# Mutating a minibinder against an SCP domain-containing protein

The binder covers a surface of helices, a short strand and loops on an SCP domain-containing protein from an unclassified Cellulosimicrobium. This surface mixes tryptophans and glycines with histidine, asparagine and aspartate side chains. The binder has 67 residues, forming three helices and a C-terminal loop. All structures and outcomes here are model predictions, and experiments might show otherwise.

Target sequence: MPTPTPEDVPPAEGPADPAGPDGATASDPTPGTGTADGVAPAAGTASAAGVAAPGGAGPGTITAEGAAVVELTNAERAAAGCEPLAVDERLTAAAQLHSEDMDAQGYMDHTSLDGRSPWDRAHAQGYPNPGAENVAKGYRTAQDVVRGWMDSPGHRANILDCGLREIGVGHANGAWTQVFGWG

Starting binder sequence: MSYEEVKEELRRFIEEAERKLEAGEHFTREDSREAEEISKLLRELPPEERRRLKEEFGEDMSFRGLS

Folding the sequences together gives this model.
């Protein structure tokens, strides 16, 4: 049989070891752009936008890792001629809760252990027209997970479906869920 | 529906999804509704039959998150 995709097999970078403390090895902020940010740019003028409670965010508020996935997904879509997807808080809540469940219970699947499908999860958040979903475990960064999905034909087809309109992304400790909807 | 009927519905959906992918055609909202209906049919099967279909179709179930 063919090798499973990232969705079906834990990627090699996800052994059963401690999840997380290997950050000392790679990916420190790279210099390159490494004029880093010296926080002088704490230009302090954060646009006081929108999200009402950044620090206390609920599952519909996209995480930084999820937002990075959205940006990378939209870059792939633009390269293929599709319009960008808009983040939807209901899809994000569905995705985040699923990622948390996959992490907490140690599995990776589109179907939750209690039998809920991606459609059931999105509908439970009030989103009427979910259209597709990608999941993965074991990737540490948004860049790596998006690359993994783009290297898998079925996952890539979900990302490059130009008719989809909205997206939600969840992340918990290397468990990723990306849900798409028609609006 | 019986196992064989659900399997045939799943096969037909996957074949059409593959055709659209190769032809560069977009999926539509109707395709997503069809995927949702197939997901409901899969849930109605006994768990061992559902597992068997998942093993048989493998990665093709990544289309639309059918697994």
């Amino acid at each position: 049989m063919p090798t499973p995709t990232p969705e079906d097999v834990p990627p090699a970078e996800g052994p059963a070891d401690p999840a997380g403390p290997d950050g000392a090895t790679a990916s420190d902020p790279t210099p390159g752009t490494g004029t880093a940010d010296g926080v002088a740019p704490a230009a302090g003028t954060a646009s006081a936008a929108g999200v009402a409670a950044p620090g206390g965010a609920g599952p519909g508020t996209i995480t930084a890792e999820g937002a990075a996935v959205v940006e990378l997904t939209n870059a792939e879509r633009a390269a293929a001629g599709c319009e960008p997807l808009a983040v939807d808080e209901r899809l994000t809540a569905a995705a985040q809760l699923h990622s948390e469940d996959m992490d907490a219970q140690g599995y990776m699947d589109h179907t939750s252990l209690d039998g809920r499908s991606p459609w059931d999860r999105a509908h439970a958040q009030g989103y009427p027209n979910p259209g597709a979903e990608n999941v993965a475990k074991g990737y540490r960064t948004a860049q790596d997970v998006v690359r993994g999905w783009m290297d898998s034909p079925g996952h890539r087809a979900n990302i490059l479906d130009c008719g989809l309109r909205e997206i939600g992304v969840g992340h918990a400790n290397g468990a990723w869920t990306q849900v798409f909807g028609w609006g | 529906m019986s196992y064989e009927e659900v399997k045939e519905e799943l096969r037909r959906f996957i074949e059409e999804a593959e055709r659209k992918l190769e032809a560069g055609e977009h999926f539509t909202r109707e395709d997503s509704r069809e995927a949702e209906e197939i997901s409901k049919l899969l849930r109605e099967l006994p768990p061992e039959e559902r597992r068997r279909l998942k093993e048989e179709f493998g990665e093709d179930m990544s289309f639309r998150g059918l697994s």

At the start, the binder's second helix lies against target W119 and W182, while its C-terminal loop runs past target G154, N158 and D161. Each round mutates the binder and is compared with the working design, the best so far.

## Round 1: E59L

With E59L, predicted affinity falls sharply. The glutamate, in the C-terminal loop, has no stable partner on the target, yet with leucine the model cannot place the binder reliably. The contacts do not explain the loss.

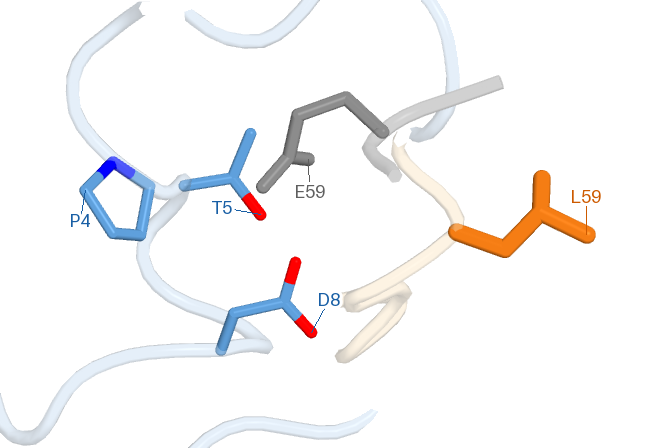
E59L is overlaid on the earlier pose near target P4, T5 and D8, with the old side chain gray, the new one orange and target residues blue. The close-ups each come from a single predicted structure, whose polar contacts are dashed; some don't hold up in repeat predictions, and the text doesn't count them.

## Round 2: G65R/S67P

G65R/S67P is expected to be a much weaker binder. In the same loop, G65 grazes target H110, P118, W119, E133 and N158, and S67 rests on target H110. The variant has no dependable pose. Arginine may crowd the site, or proline may restrict the backbone.

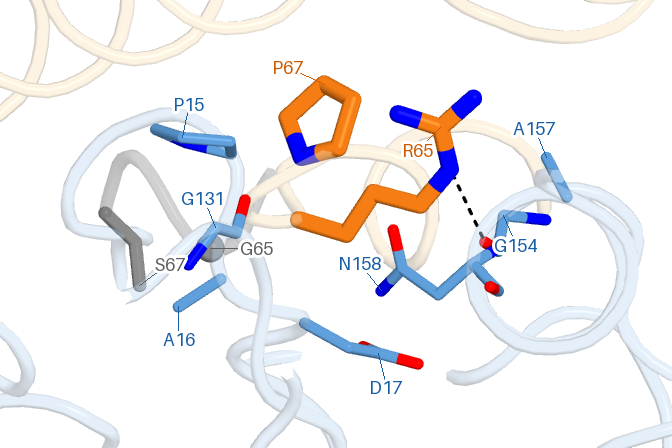
G65R/S67P is shown with target P15, G131, G154 and N158.

## Round 3: G65H

The predicted effect of G65H is negative. The binder's placement again becomes uncertain, this time through position 65 alone. Glycine probably supplies a compactness or backbone flexibility that larger residues lack.

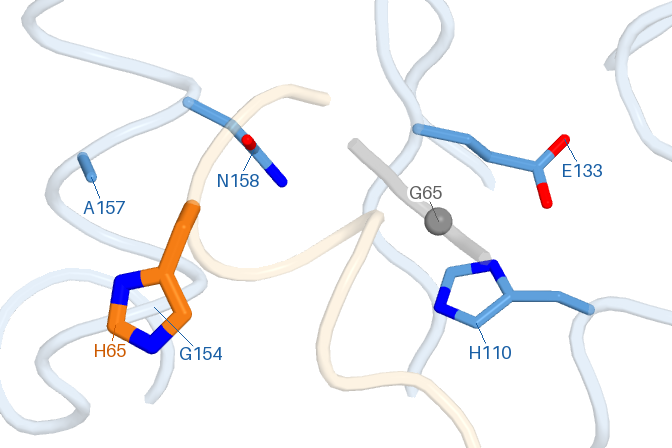
G65H is overlaid on the earlier pose near target H110, E133 and N158.

## Round 4: H26N

Predicted affinity rises with H26N, which joins the working design. In the loop after the first helix, histidine leans on target C162, whereas asparagine makes no lasting contact. Elsewhere, binder R43 settles against target G115. Binder R64 trades its hydrogen bond to the target G131 backbone for one to target N158 and a backbone pairing with target E133. The benefit may therefore be indirect.

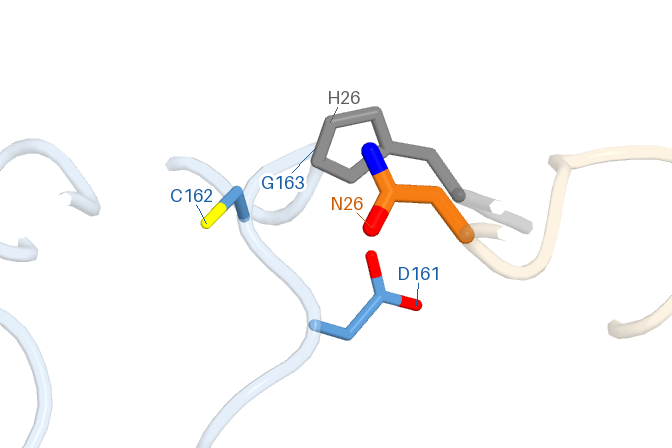
H26N is shown with target D161, C162 and G163.

## Round 5: R64Q

R64Q makes the design less likely to bind, by the model. Glutamine keeps this loop position's backbone hydrogen bond to target N158. It loses the side-chain bond to that residue, the pairing with target E133 and the salt bridge to target D161. Arginine's reach and positive charge appear to suit this acidic patch.

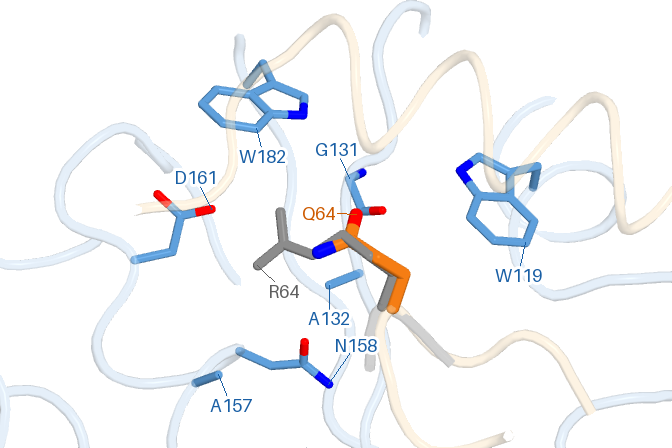
R64Q is shown with target G131, N158, D161 and W182.

## Round 6: S32T/E59Y

S32T/E59Y has a strongly negative predicted effect. On the second helix, threonine keeps serine's hydrogen bond to target W182 and adds contact with target W119, but loses the bond to the target G131 backbone. Tyrosine drops the hydrogen bond that E59 now makes to target S152. The binder shifts, and its R43, F63 and R64 also lose contacts. Extra bulk at either position could be responsible.

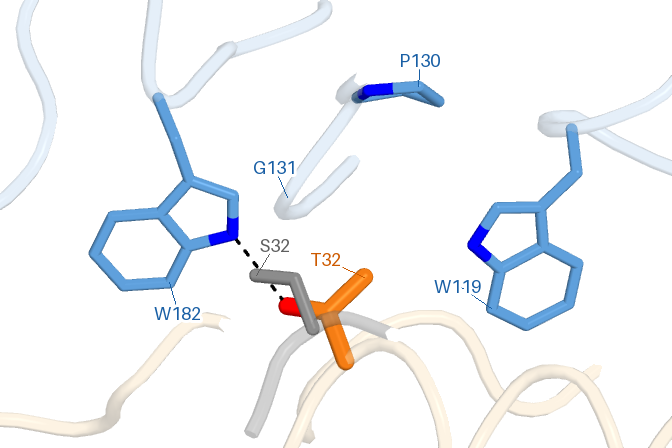
S32T is shown with target W119, P130, G131 and W182.

## Round 7: E59N/S62K

Predicted affinity falls with E59N/S62K. Binder S62 sits against target G154 and H155, its backbone bonded to target N158, while E59 bonds to target S152. Neither replacement holds a contact. In the altered pose, binder R29 bonds to the target W182 backbone and L66 meets target W119, but R64 loses its backbone bonds and F63 leaves target A157. The gains apparently cannot offset a loosened loop.

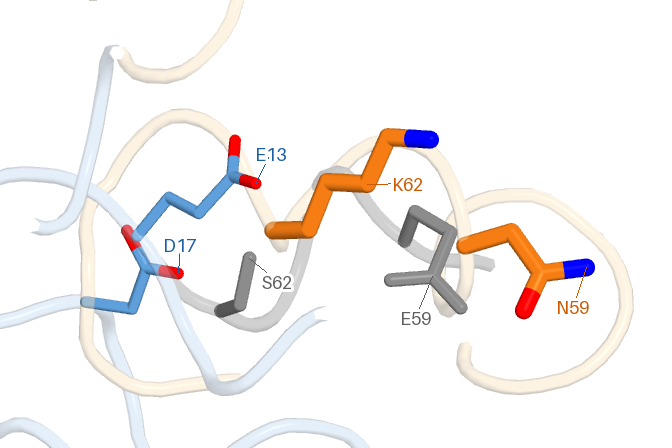
E59N/S62K is shown near target E13 and D17, with the old binder overlaid on the new pose.

## Round 8: L21V/S67G

L21V/S67G is expected to be a stronger binder, and both mutations are carried forward. On the first helix, the shorter valine only brushes target A157, where leucine packs. Terminal glycine, like serine, skims target D109, H110 and T111. Binder S62 gains a hydrogen bond to the target H155 backbone. Smaller side chains may let the loop seat better, although neither mutation can be credited alone.

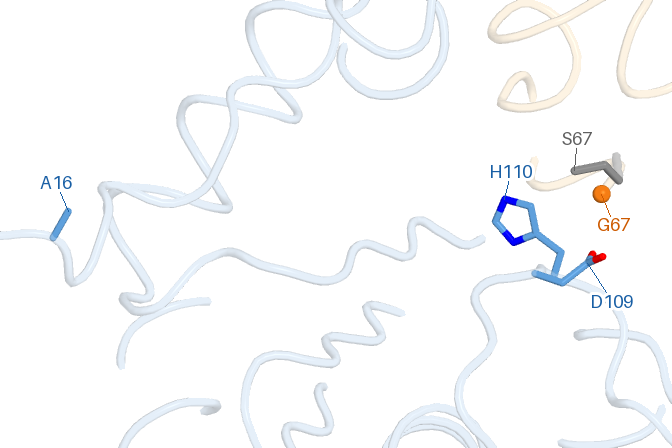
S67G is shown with target A16, D109 and H110.

## Round 9: S62E/G65N

By the model, S62E/G65N is far less likely to bind. No reliable arrangement replaces the one in which binder S62 bonds to target H155 and N158. Both mutations enlarge small loop residues lying close to the target, so crowding is a plausible cause.

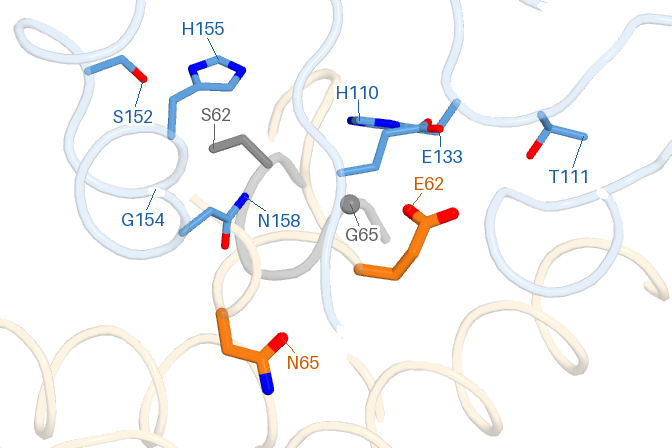
S62E/G65N is overlaid on the earlier pose near target H110, E133, H155 and N158.

## Round 10: F63D/G65L

F63D/G65L brings a steep fall in predicted affinity. The ring of binder F63 covers target P153, G154 and A157, a largely nonpolar patch that should suit aspartate poorly. Leucine also adds bulk where glycine seems preferred. The variant's pose is uncertain, and the two effects cannot be separated.

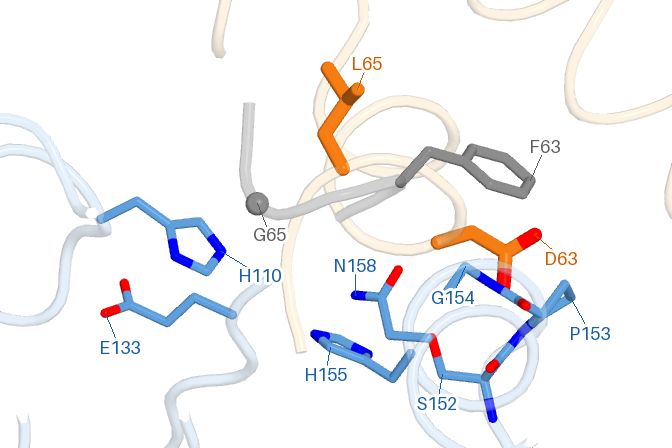
F63D/G65L is overlaid on the earlier pose near target H110, P153, G154 and N158.

## Round 11: E59S/L66D

A much weaker binder is expected from E59S/L66D. Beforehand, E59 bonds to target S152 and L66 lightly contacts target H110; afterwards, the model finds no convincing placement. Serine may be too short to keep the bond, or aspartate's charge may disturb the loop.

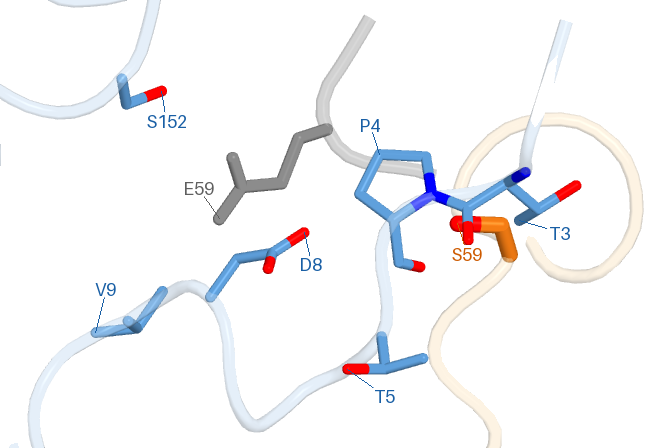
E59S is overlaid on the earlier pose near target T5, D8 and S152.

## Round 12: F27L/R29Y

For F27L/R29Y, the predicted effect is negative. Tyrosine, early in the second helix, keeps arginine's packing against target W182 and adds a hydrogen bond to target N129. Leucine, in the preceding loop, gives up phenylalanine's faint contact with target A157, and binder R64 loses its side-chain bond to target N158. These losses may outweigh the new bond.

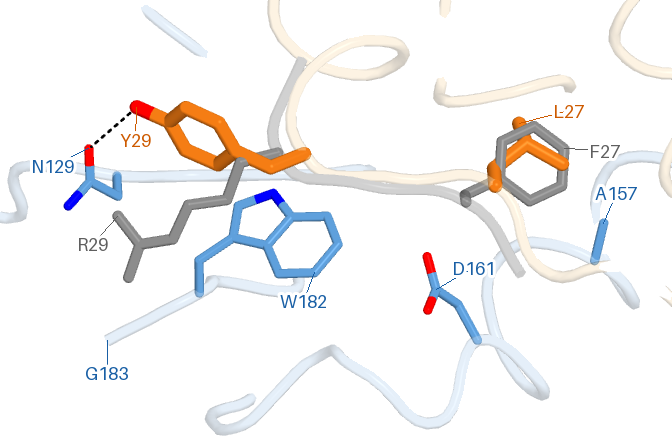
F27L/R29Y is shown with target N129, A157, D161 and W182.

## Round 13: F63Y

F63Y raises predicted affinity and enters the working design. Tyrosine covers target P153, G154 and A157 just as phenylalanine does. The aromatic packing survives, but the hydroxyl has no evident partner, so the contacts leave the gain unexplained.

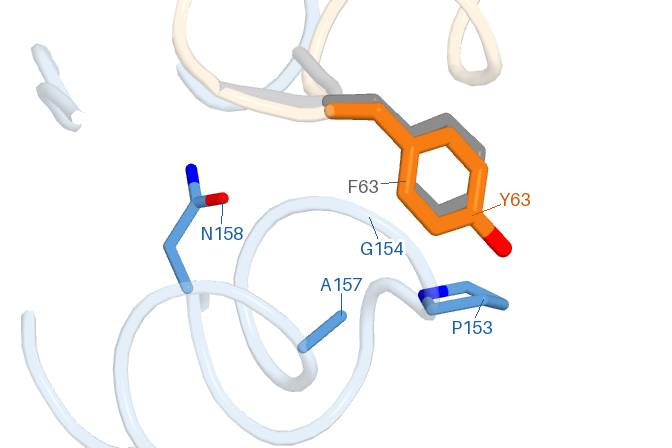
F63Y is shown with target P153, G154, A157 and N158.

## Round 14: A17M/R43I

The model finds A17M/R43I more likely to bind, and both mutations are kept. On the second helix, isoleucine exchanges arginine's hydrogen bond and packing at target G115 for contact with target T111, whose methyl group may suit a nonpolar neighbor. Position 17, on the first helix, has no persistent target contact in either form, so any contribution may come through the binder's own fold.

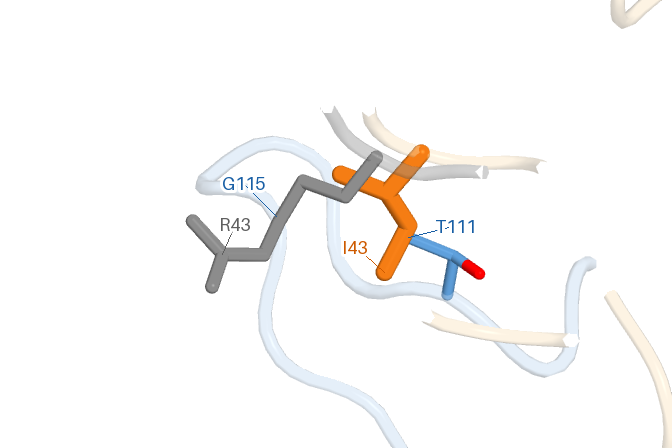
R43I is shown with target T111 and G115.

## Round 15: Y63A

Y63A lowers predicted affinity. Alanine still touches target G154 and gains a backbone bond to target N158, but no longer reaches target A157. The binder moves: its F27 leaves target D161, and its S32 switches from target G131 to W119 and P130. The ring may help hold the wider interface in register.

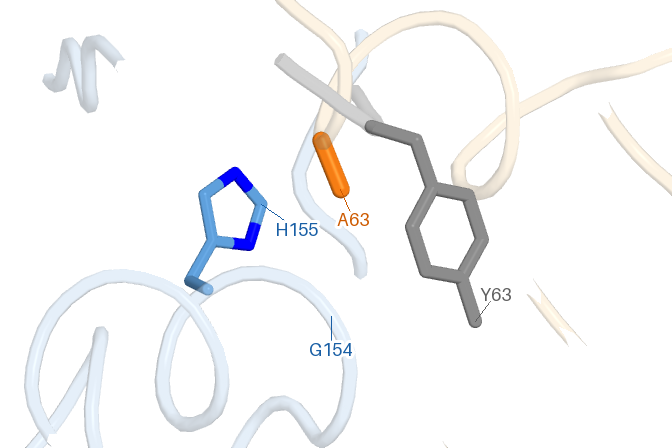
Y63A is shown near target G154 and H155, with the old binder overlaid on the new pose.

## Round 16: V21W

V21W is expected to give a weaker binder. Tryptophan presses against target R156, A157 and L160, whereas valine scarcely reaches A157. The added contact does not account for the decline, though so large a ring might hinder seating elsewhere.

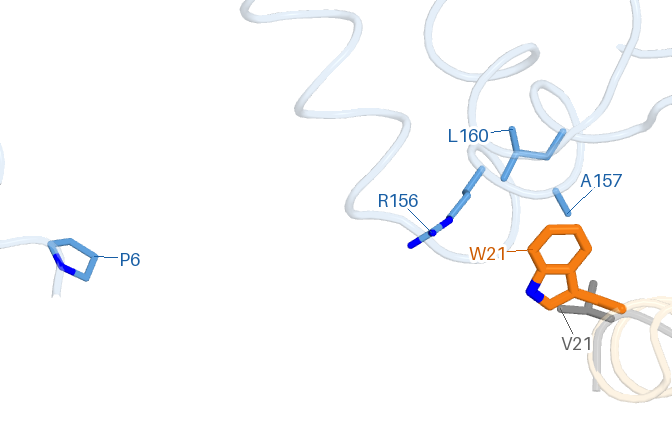
V21W is shown with target P6, R156, A157 and L160.

## Round 17: S62Q

The predicted effect of S62Q is negative. Glutamine retains the packing on target G154 and H155 and the backbone bond to target N158. It forms hydrogen bonds to target H110 and H155, but loses serine's bond to the H155 backbone. A short hydroxyl side chain seems to fit better than a longer polar one.

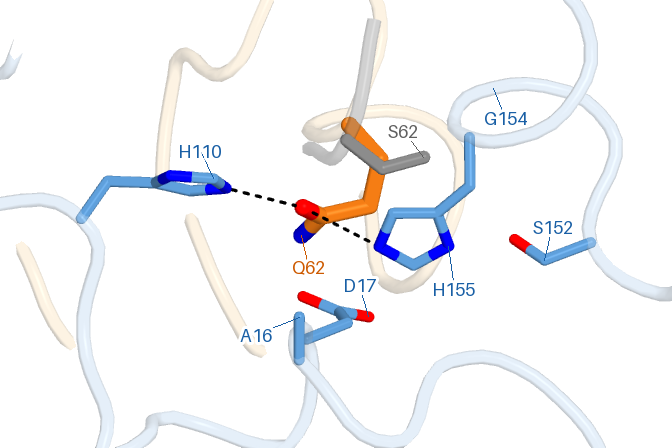
S62Q is shown with target H110, S152, G154 and H155.

## Round 18: R29M

R29M leaves predicted affinity essentially unchanged, and the working design keeps arginine. Methionine also lies against target W182 and adds contact with target N129. This suggests that a long side chain against the ring matters more here than charge.

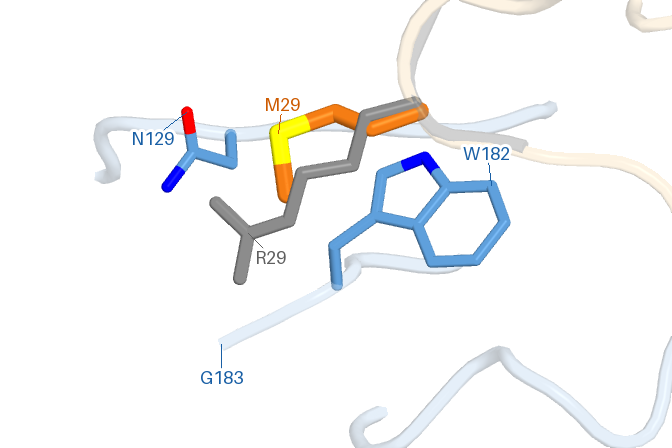
R29M is shown with target N129, W182 and G183.

## The final design: A17M/L21V/H26N/R43I/F63Y/S67G

The best design is the one reached in round 14, with a predicted affinity far above that of the start.

Final binder sequence: MSYEEVKEELRRFIEEMERKVEAGENFTREDSREAEEISKLLIELPPEERRRLKEEFGEDMSYRGLG

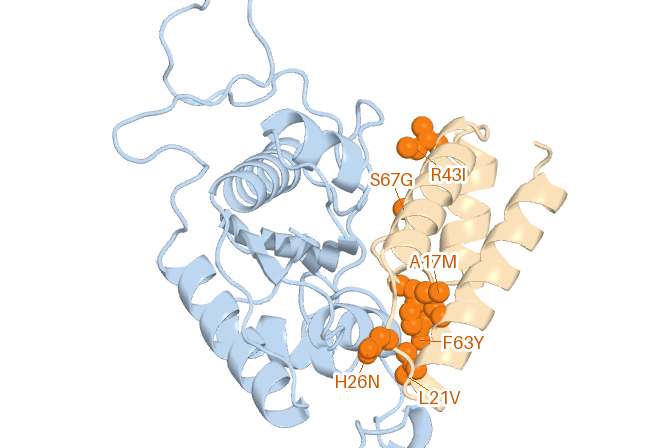
The final complex is shown with the target pale blue, the binder pale orange and side chains that differ from the start as orange spheres.

## What the target wants from a binder

The predictions favor a closely fitted C-terminal loop. They prefer serine at binder position 62 to bond with the target H155 backbone, and an aromatic ring at 63, tyrosine over phenylalanine, to cover target G154 and A157. Arginine at 64 links target E133, N158 and D161, and glycine is favored at 65. Glutamate at 59, which bonds to target S152, also seems worth keeping, since every variant replacing it fares worse.

The binder's helices supply the other main contacts. Its S32 bonds to target G131 and W182, and a long side chain at 29, arginine or methionine, lies on that tryptophan. Binder I43 meets target T111, although its benefit is seen only alongside M17. Binder A35 and E36 rest on target W119 and K54 pairs with target D109, but these positions are untested.

The predictions argue against enlarging binder positions 62 or 65, removing the ring at 63 or the charge at 64, and placing a bulky ring at 21. Extra contacts alone do not ensure higher predicted affinity, and preserving the loop's hydrogen bonds appears to matter more.